Student: The target is an HTH hxlR-type domain-containing protein: MDCSNENNINYPFLNKYSCPVEAMVEVIGGKWKGVILYHLLDGTKRFNELKRLKPNITQRMLTLQLRELEADGIIHREVYREVPPKVEYSLTELGESLRPMILLMMEWATHNMEKVLESRNMKNNS

The starting minibinder is: MTQAEKLLAVIDFLEDEYGENLKYSLPPDEFSRAKKLIKAGRKYIKNGGDNEKILQEYIDLLFEFV

Predicted starting complex, target first:
Amino acid sequence: MDCSNENNINYPFLNKYSCPVEAMVEVIGGKWKGVILYHLLDGTKRFNELKRLKPNITQRMLTLQLRELEADGIIHREVYREVPPKVEYSLTELGESLRPMILLMMEWATHNMEKVLESRNMKNNS
Amino acid sequence: MTQAEKLLAVIDFLEDEYGENLKYSLPPDEFSRAKKLIKAGRKYIKNGGDNEKILQEYIDLLFEFV
Repeated sequence: MDCSNENNINYPFLNKYSCPVEAMVEVIGGKWKGVILYHLLDGTKRFNELKRLKPNITQRMLTLQLRELEADGIIHREVYREVPPKVEYSLTELGESLRPMILLMMEWATHNMEKVLESRNMKNNS
Repeated sequence: MTQAEKLLAVIDFLEDEYGENLKYSLPPDEFSRAKKLIKAGRKYIKNGGDNEKILQEYIDLLFEFV
């Protein structure tokens, strides 16, 4: 589905994506990035704090998700030279700009996922 | 904390909390260097090494991998 440019708006990234919505889904999409970002809205976290908040994510997967978010400039990884080491993750300014969207995702799901799951279950069981 | 205890705390961090992540966080040549440095640091302590400048050098080098 092409969301392009009925109003002569040129998006510089459209060579890579057919739609700005597609681009946004690539940045925050998948099973884990939205959840990680939601918890980082609440403040800076250590790796093990994030792991405890979503215990079914593996350590390897959490590491890979955090690396991708860092590479996209969405989160910042800070190392403190104390002993034992402390490593913290926080939102960058770009990451903070996602706050309204993350909160809307949370609100919509809170109010509507039971309806979605009920509809899905009735179709799968009929 | 003694310098030997500090070095072991950094090594334990890299092996325990960062363990498999170290493999995926570093290019292969840097991962190999980190493992060799960890092994050398543990061996120095095991052999009774207690020179604080040498221990601090290990600590500083290993922090590059944190």

Where do they meet?

Tutor: The site spans a target loop carrying V83, P84 and P85, neighboring strands with R77, V79, V87 and Y89, and helices bearing F47, N48, Q59, R60, T63 and R67. The structures are models, so every effect on binding is computed rather than measured.

Student: Binder loop residue Y24 rests against target R60. What does Y24K do?

Tutor: It is predicted to destabilize the complex relative to the reference, our best design so far. No reliable binding pose emerges, perhaps because lysine and R60 repel each other.

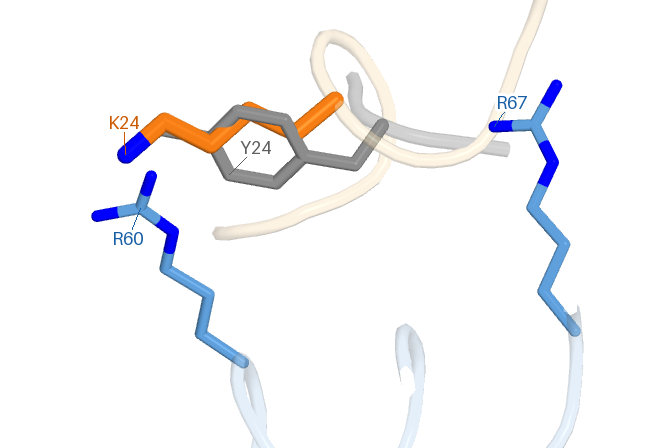
Y24K near target R60 and R67, with the old side chain gray, the new one orange and target residues blue. These views use one predicted model apiece and draw its polar contacts as dashes; the text follows the consensus of the predictions, so the two can differ.

Student: Binder loop residue E17 hydrogen-bonds to target N48 and has a backbone hydrogen bond with Q59. What about E17D?

Tutor: It is predicted to be tolerated, leaving the reference unchanged. The shorter acid keeps the Q59 bond but loses N48, while small contacts appear elsewhere. The N48 bond seems dispensable.

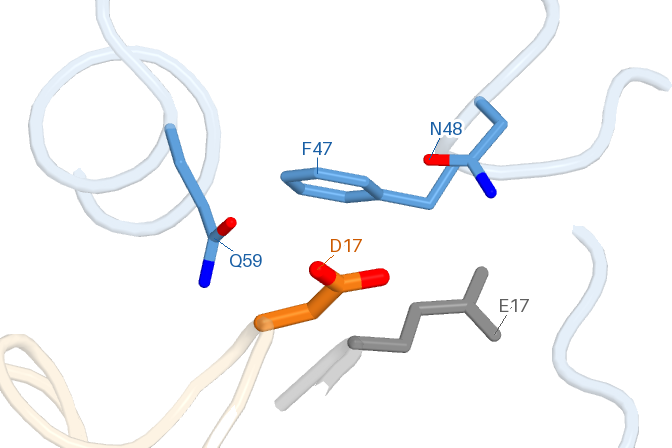
E17D with target F47, N48 and Q59.

Student: And N21S, where the binder's loop asparagine hydrogen-bonds to target T63?

Tutor: The prediction is neutral, so N21 stays. Serine loses that bond and lies against target Q59 and R60, which may compensate.

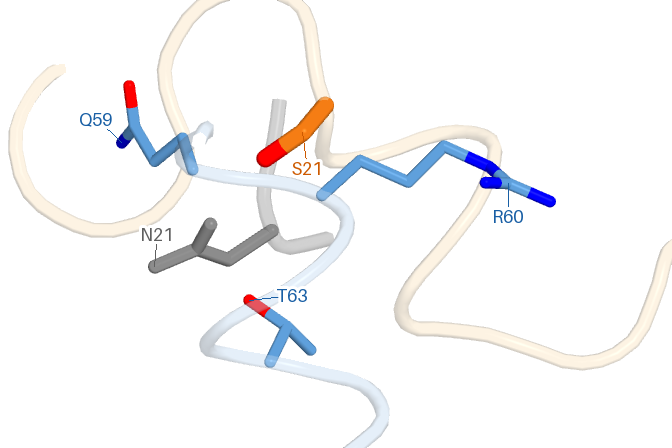
N21S with target Q59, R60 and T63, the old binder laid onto the new pose.

Student: The binder's terminal V66 touches target V79 and P85, with a backbone hydrogen bond to R77. How does V66E fare?

Tutor: It is predicted to be severely damaging, and the binder cannot be placed with confidence. A charged group probably suits that nonpolar patch poorly.

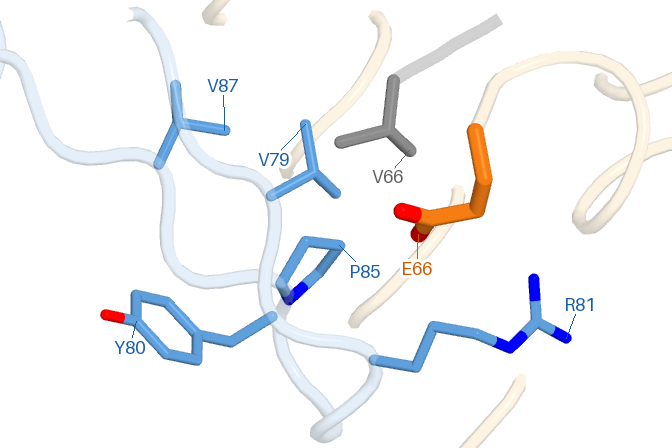
V66E laid onto the earlier pose, with target V79, Y80, R81, P85 and V87.

Student: Binder loop residue Y18 hydrogen-bonds to target R77. What happens with Y18Q?

Tutor: This mutation is predicted to stabilize the complex, and the candidate becomes the reference. Glutamine only grazes target R46 and N48, so its contacts do not explain the gain.

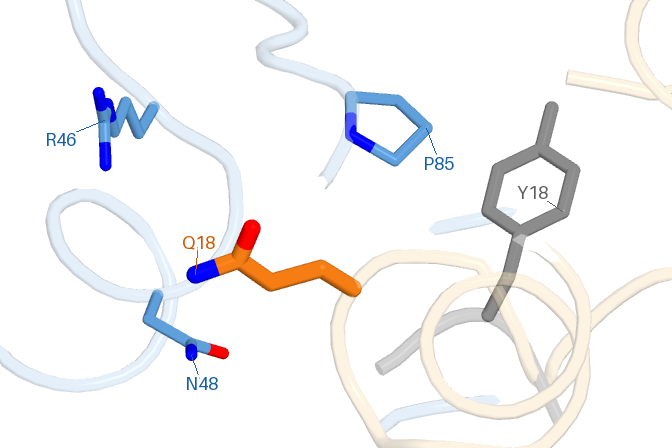
Y18Q with target R46, N48 and P85, the old binder laid onto the new pose.

Student: In the same loop, E20 just brushes target Q59. What about E20Q?

Tutor: It is predicted to be damaging, although glutamine hydrogen-bonds to target R77. Losing a negative charge near that arginine may outweigh the new bond.

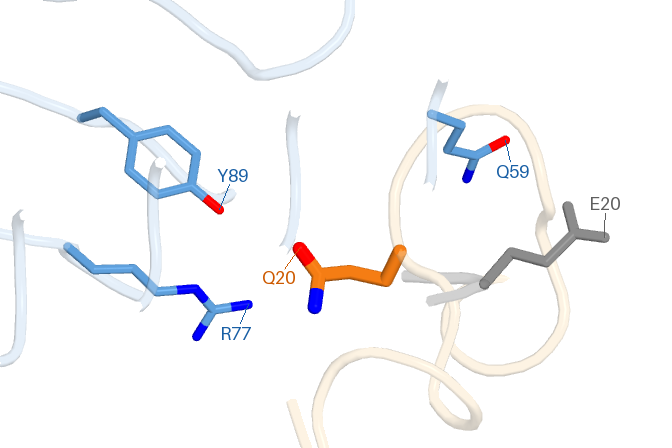
E20Q with target Q59, R77 and Y89.

Student: Binder E17 now has only its backbone bond with target Q59. Does E17I matter?

Tutor: Predicted stability hardly changes, and the reference stands. The bond persists, as a backbone interaction can when the side chain changes.

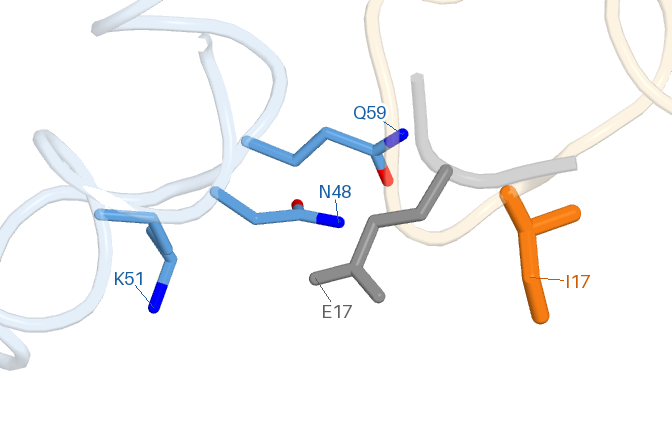
E17I with target N48, K51 and Q59.

Student: How about E17T/Y24E? Binder E17 has that Q59 bond, and Y24 lies against target R60 and L64.

Tutor: The pair is predicted to be advantageous and joins Y18Q in the reference. T17 only skims Q59, while E24 meets target R60 and T63. Binder D16 and E20 gain backbone bonds with Q59, and A9 touches target P84. An acid beside R60 plausibly helps, but neither mutation can take the credit alone.

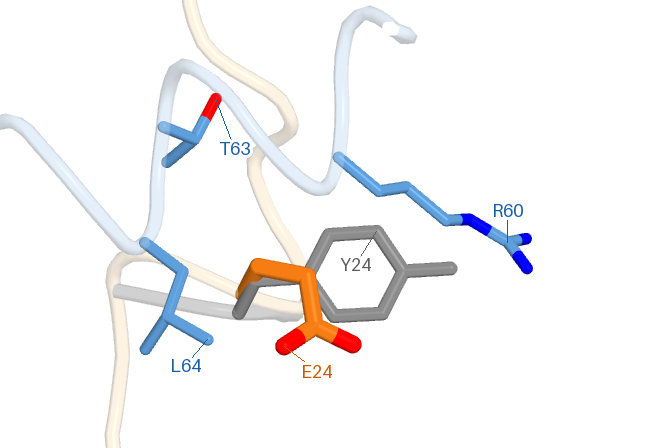
Y24E with target R60, T63 and L64.

Student: Binder Q18 lightly touches target F47 and N48. What does Q18R do?

Tutor: It is predicted to destabilize the complex greatly. The arginine sits near target R77, binder G19 and E20 lose their backbone bonds with Q59, and E20 loses a salt bridge to R67. Charge repulsion probably displaces the loop.

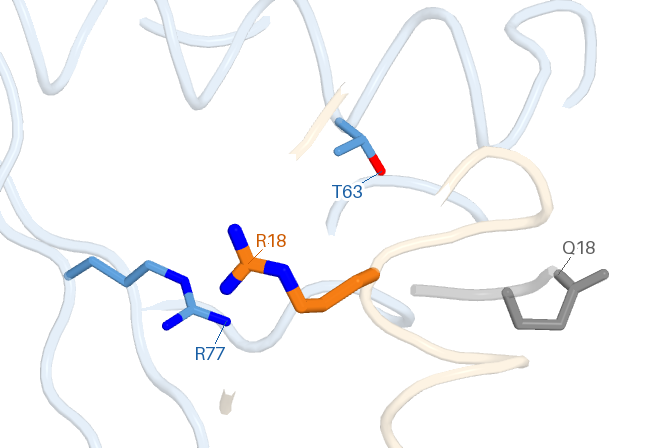
Q18R with target T63 and R77, the old binder laid onto the new pose.

Student: Binder E20 now forms salt bridges with target R67 and R77, bonds to Y89 and Q59, and touches F47 and T63. D60, in the binder's third helix, pairs with target R81. What about E20L/D60Y?

Tutor: Heavy damage is predicted. L20 retains only T63, and Y60 trades the salt bridge for packing and a backbone bond with R81. Losing the E20 network is a likely cause, though the two effects cannot be separated.

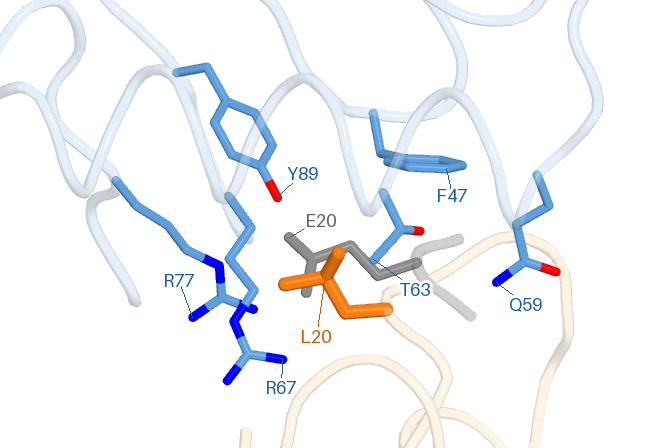
E20L with target F47, Q59, T63, R67, R77 and Y89.

Student: And G19W/E20T? Binder G19 has a backbone bond with target Q59, next to that E20 network.

Tutor: This candidate is predicted to be far less stable in complex. W19 finds no lasting partner, T20 touches only target R60, and binder N21 loses its backbone bond with T63. The loop may need glycine's flexibility, glutamate's charge, or both.

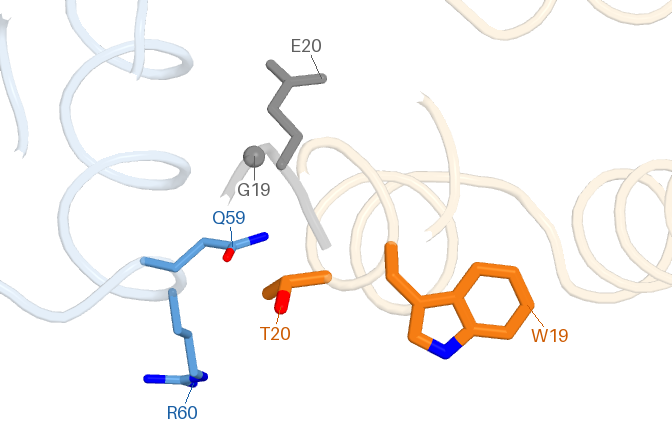
G19W/E20T with target Q59 and R60, the old binder laid onto the new pose.

Student: In the reference, N21 has that T63 bond and nestles against target Q59, R60 and T63. What does N21D change?

Tutor: It is predicted to stabilize the complex and is carried into the reference. Aspartate keeps the same contacts with nearly the same shape, so the benefit probably comes from negative charge near R60.

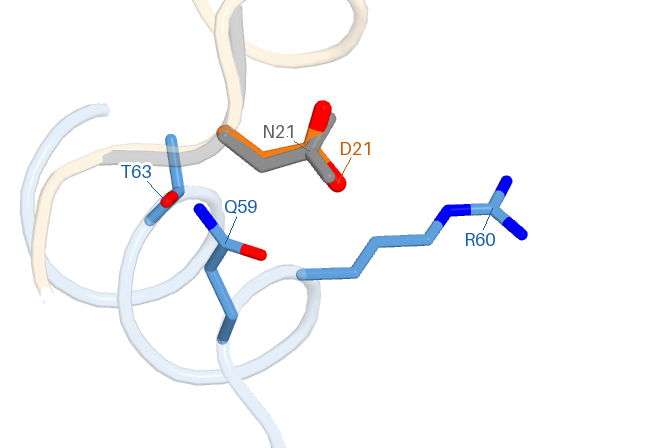
N21D with target Q59, R60 and T63.

Student: Binder loop residue D16 has a backbone bond with target Q59. How does D16R fare?

Tutor: It is predicted to be very damaging. R16 scarcely reaches Q59, and binder E20 loses its Q59 bond and both salt bridges. Reversing a charge near this basic surface may unsettle the whole loop.

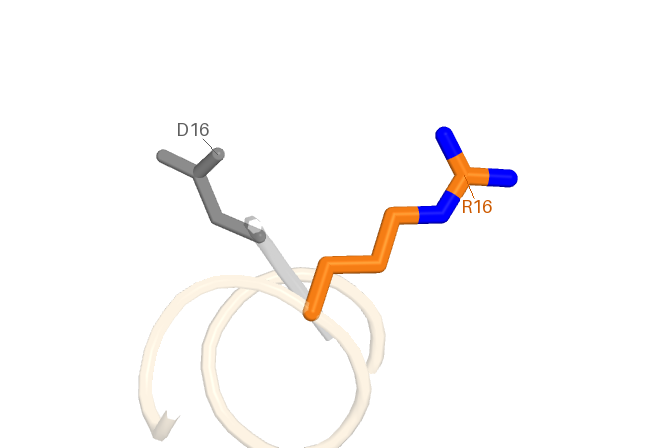
D16R, with no target residue close enough to be drawn.

Student: Binder loop residue S25 grazes target T63 and R67. What about S25T?

Tutor: It is predicted to be tolerated, and S25 stays. Threonine's extra methyl group may explain its closer contact with R67, but that seems to add little.

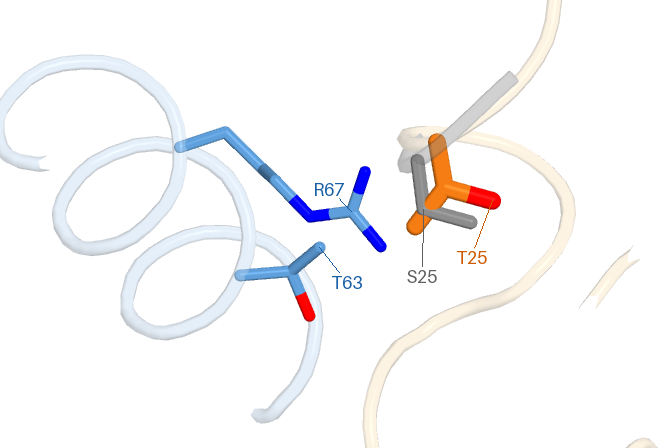
S25T with target T63 and R67.

Student: And Q18N, where the binder's glutamine skims target F47, N48 and K51?

Tutor: No real change is predicted, so Q18 remains. Asparagine still brushes F47 and N48, suggesting that either neutral amide fits.

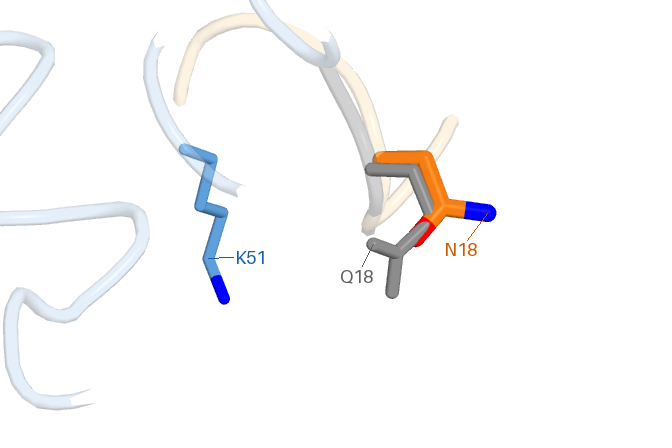
Q18N with target K51.

Student: Binder T17 makes only glancing contact with target Q59. What does T17Y do?

Tutor: It is predicted to destabilize the complex sharply, leaving no dependable pose. Since glutamate, aspartate, isoleucine and threonine are accommodated here in earlier candidates, the aromatic ring may be too bulky.

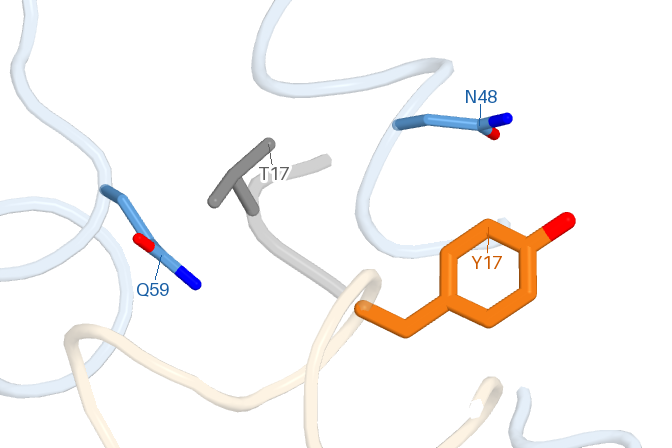
T17Y laid onto the earlier pose, with target N48 and Q59.

Student: F13, in the binder's first helix, sits against target P85 and V87. What about F13Q?

Tutor: The mutation is predicted to be highly damaging, and the binder's placement becomes uncertain. Polar glutamine probably cannot replace the ring on that hydrophobic surface.

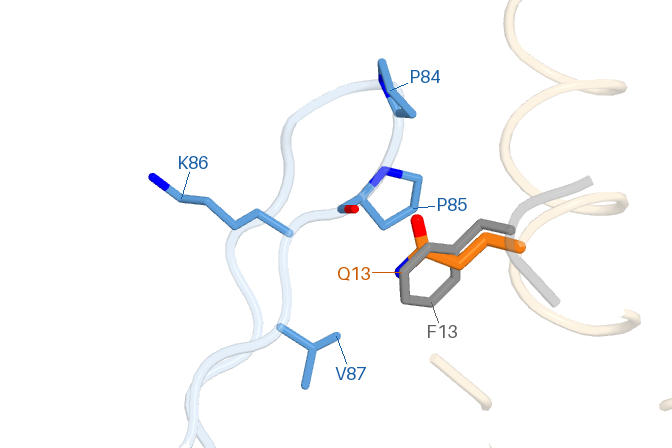
F13Q with target P84, P85, K86 and V87.

Student: Which candidate is best overall?

Tutor: E17T/Y18Q/N21D/Y24E is predicted to form a far more stable complex than the start, with a confidently modeled interface: MTQAEKLLAVIDFLEDTQGEDLKESLPPDEFSRAKKLIKAGRKYIKNGGDNEKILQEYIDLLFEFV

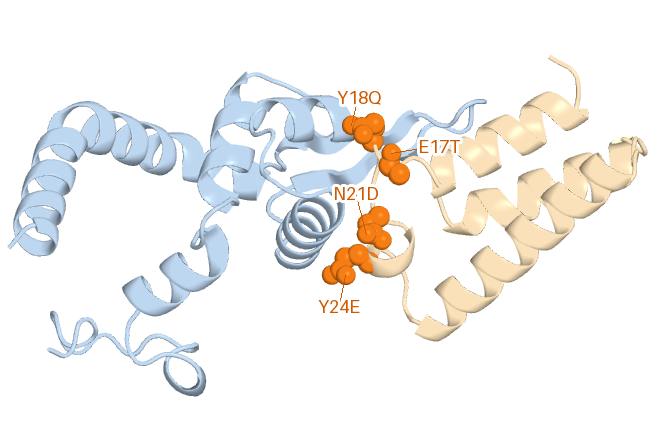
The final complex, with the target pale blue, the binder pale orange and side chains that differ from the start as orange spheres.

Student: So what does this target want from a binder?

Tutor: The predictions favor two kinds of surface. One is nonpolar: binder F13 and V66, alongside A9, V10 and F63, cover target V79, V83, P84, P85 and V87. At its edge, binder D60 pairs with target R81.

The other is an acidic loop. Binder E20 bridges target R67 and R77 and hydrogen-bonds to Y89, D21 lies against R60, and E24 forms a salt bridge with R60. Backbone bonds tie binder D16, G19 and E20 to target Q59.

The predictions also favor a modest side chain at binder position 17 and a neutral amide at 18. They argue against positive charge at 16, 18 or 24, removing the acid at 20, a bulky ring at 17, and polar replacements for F13 or V66.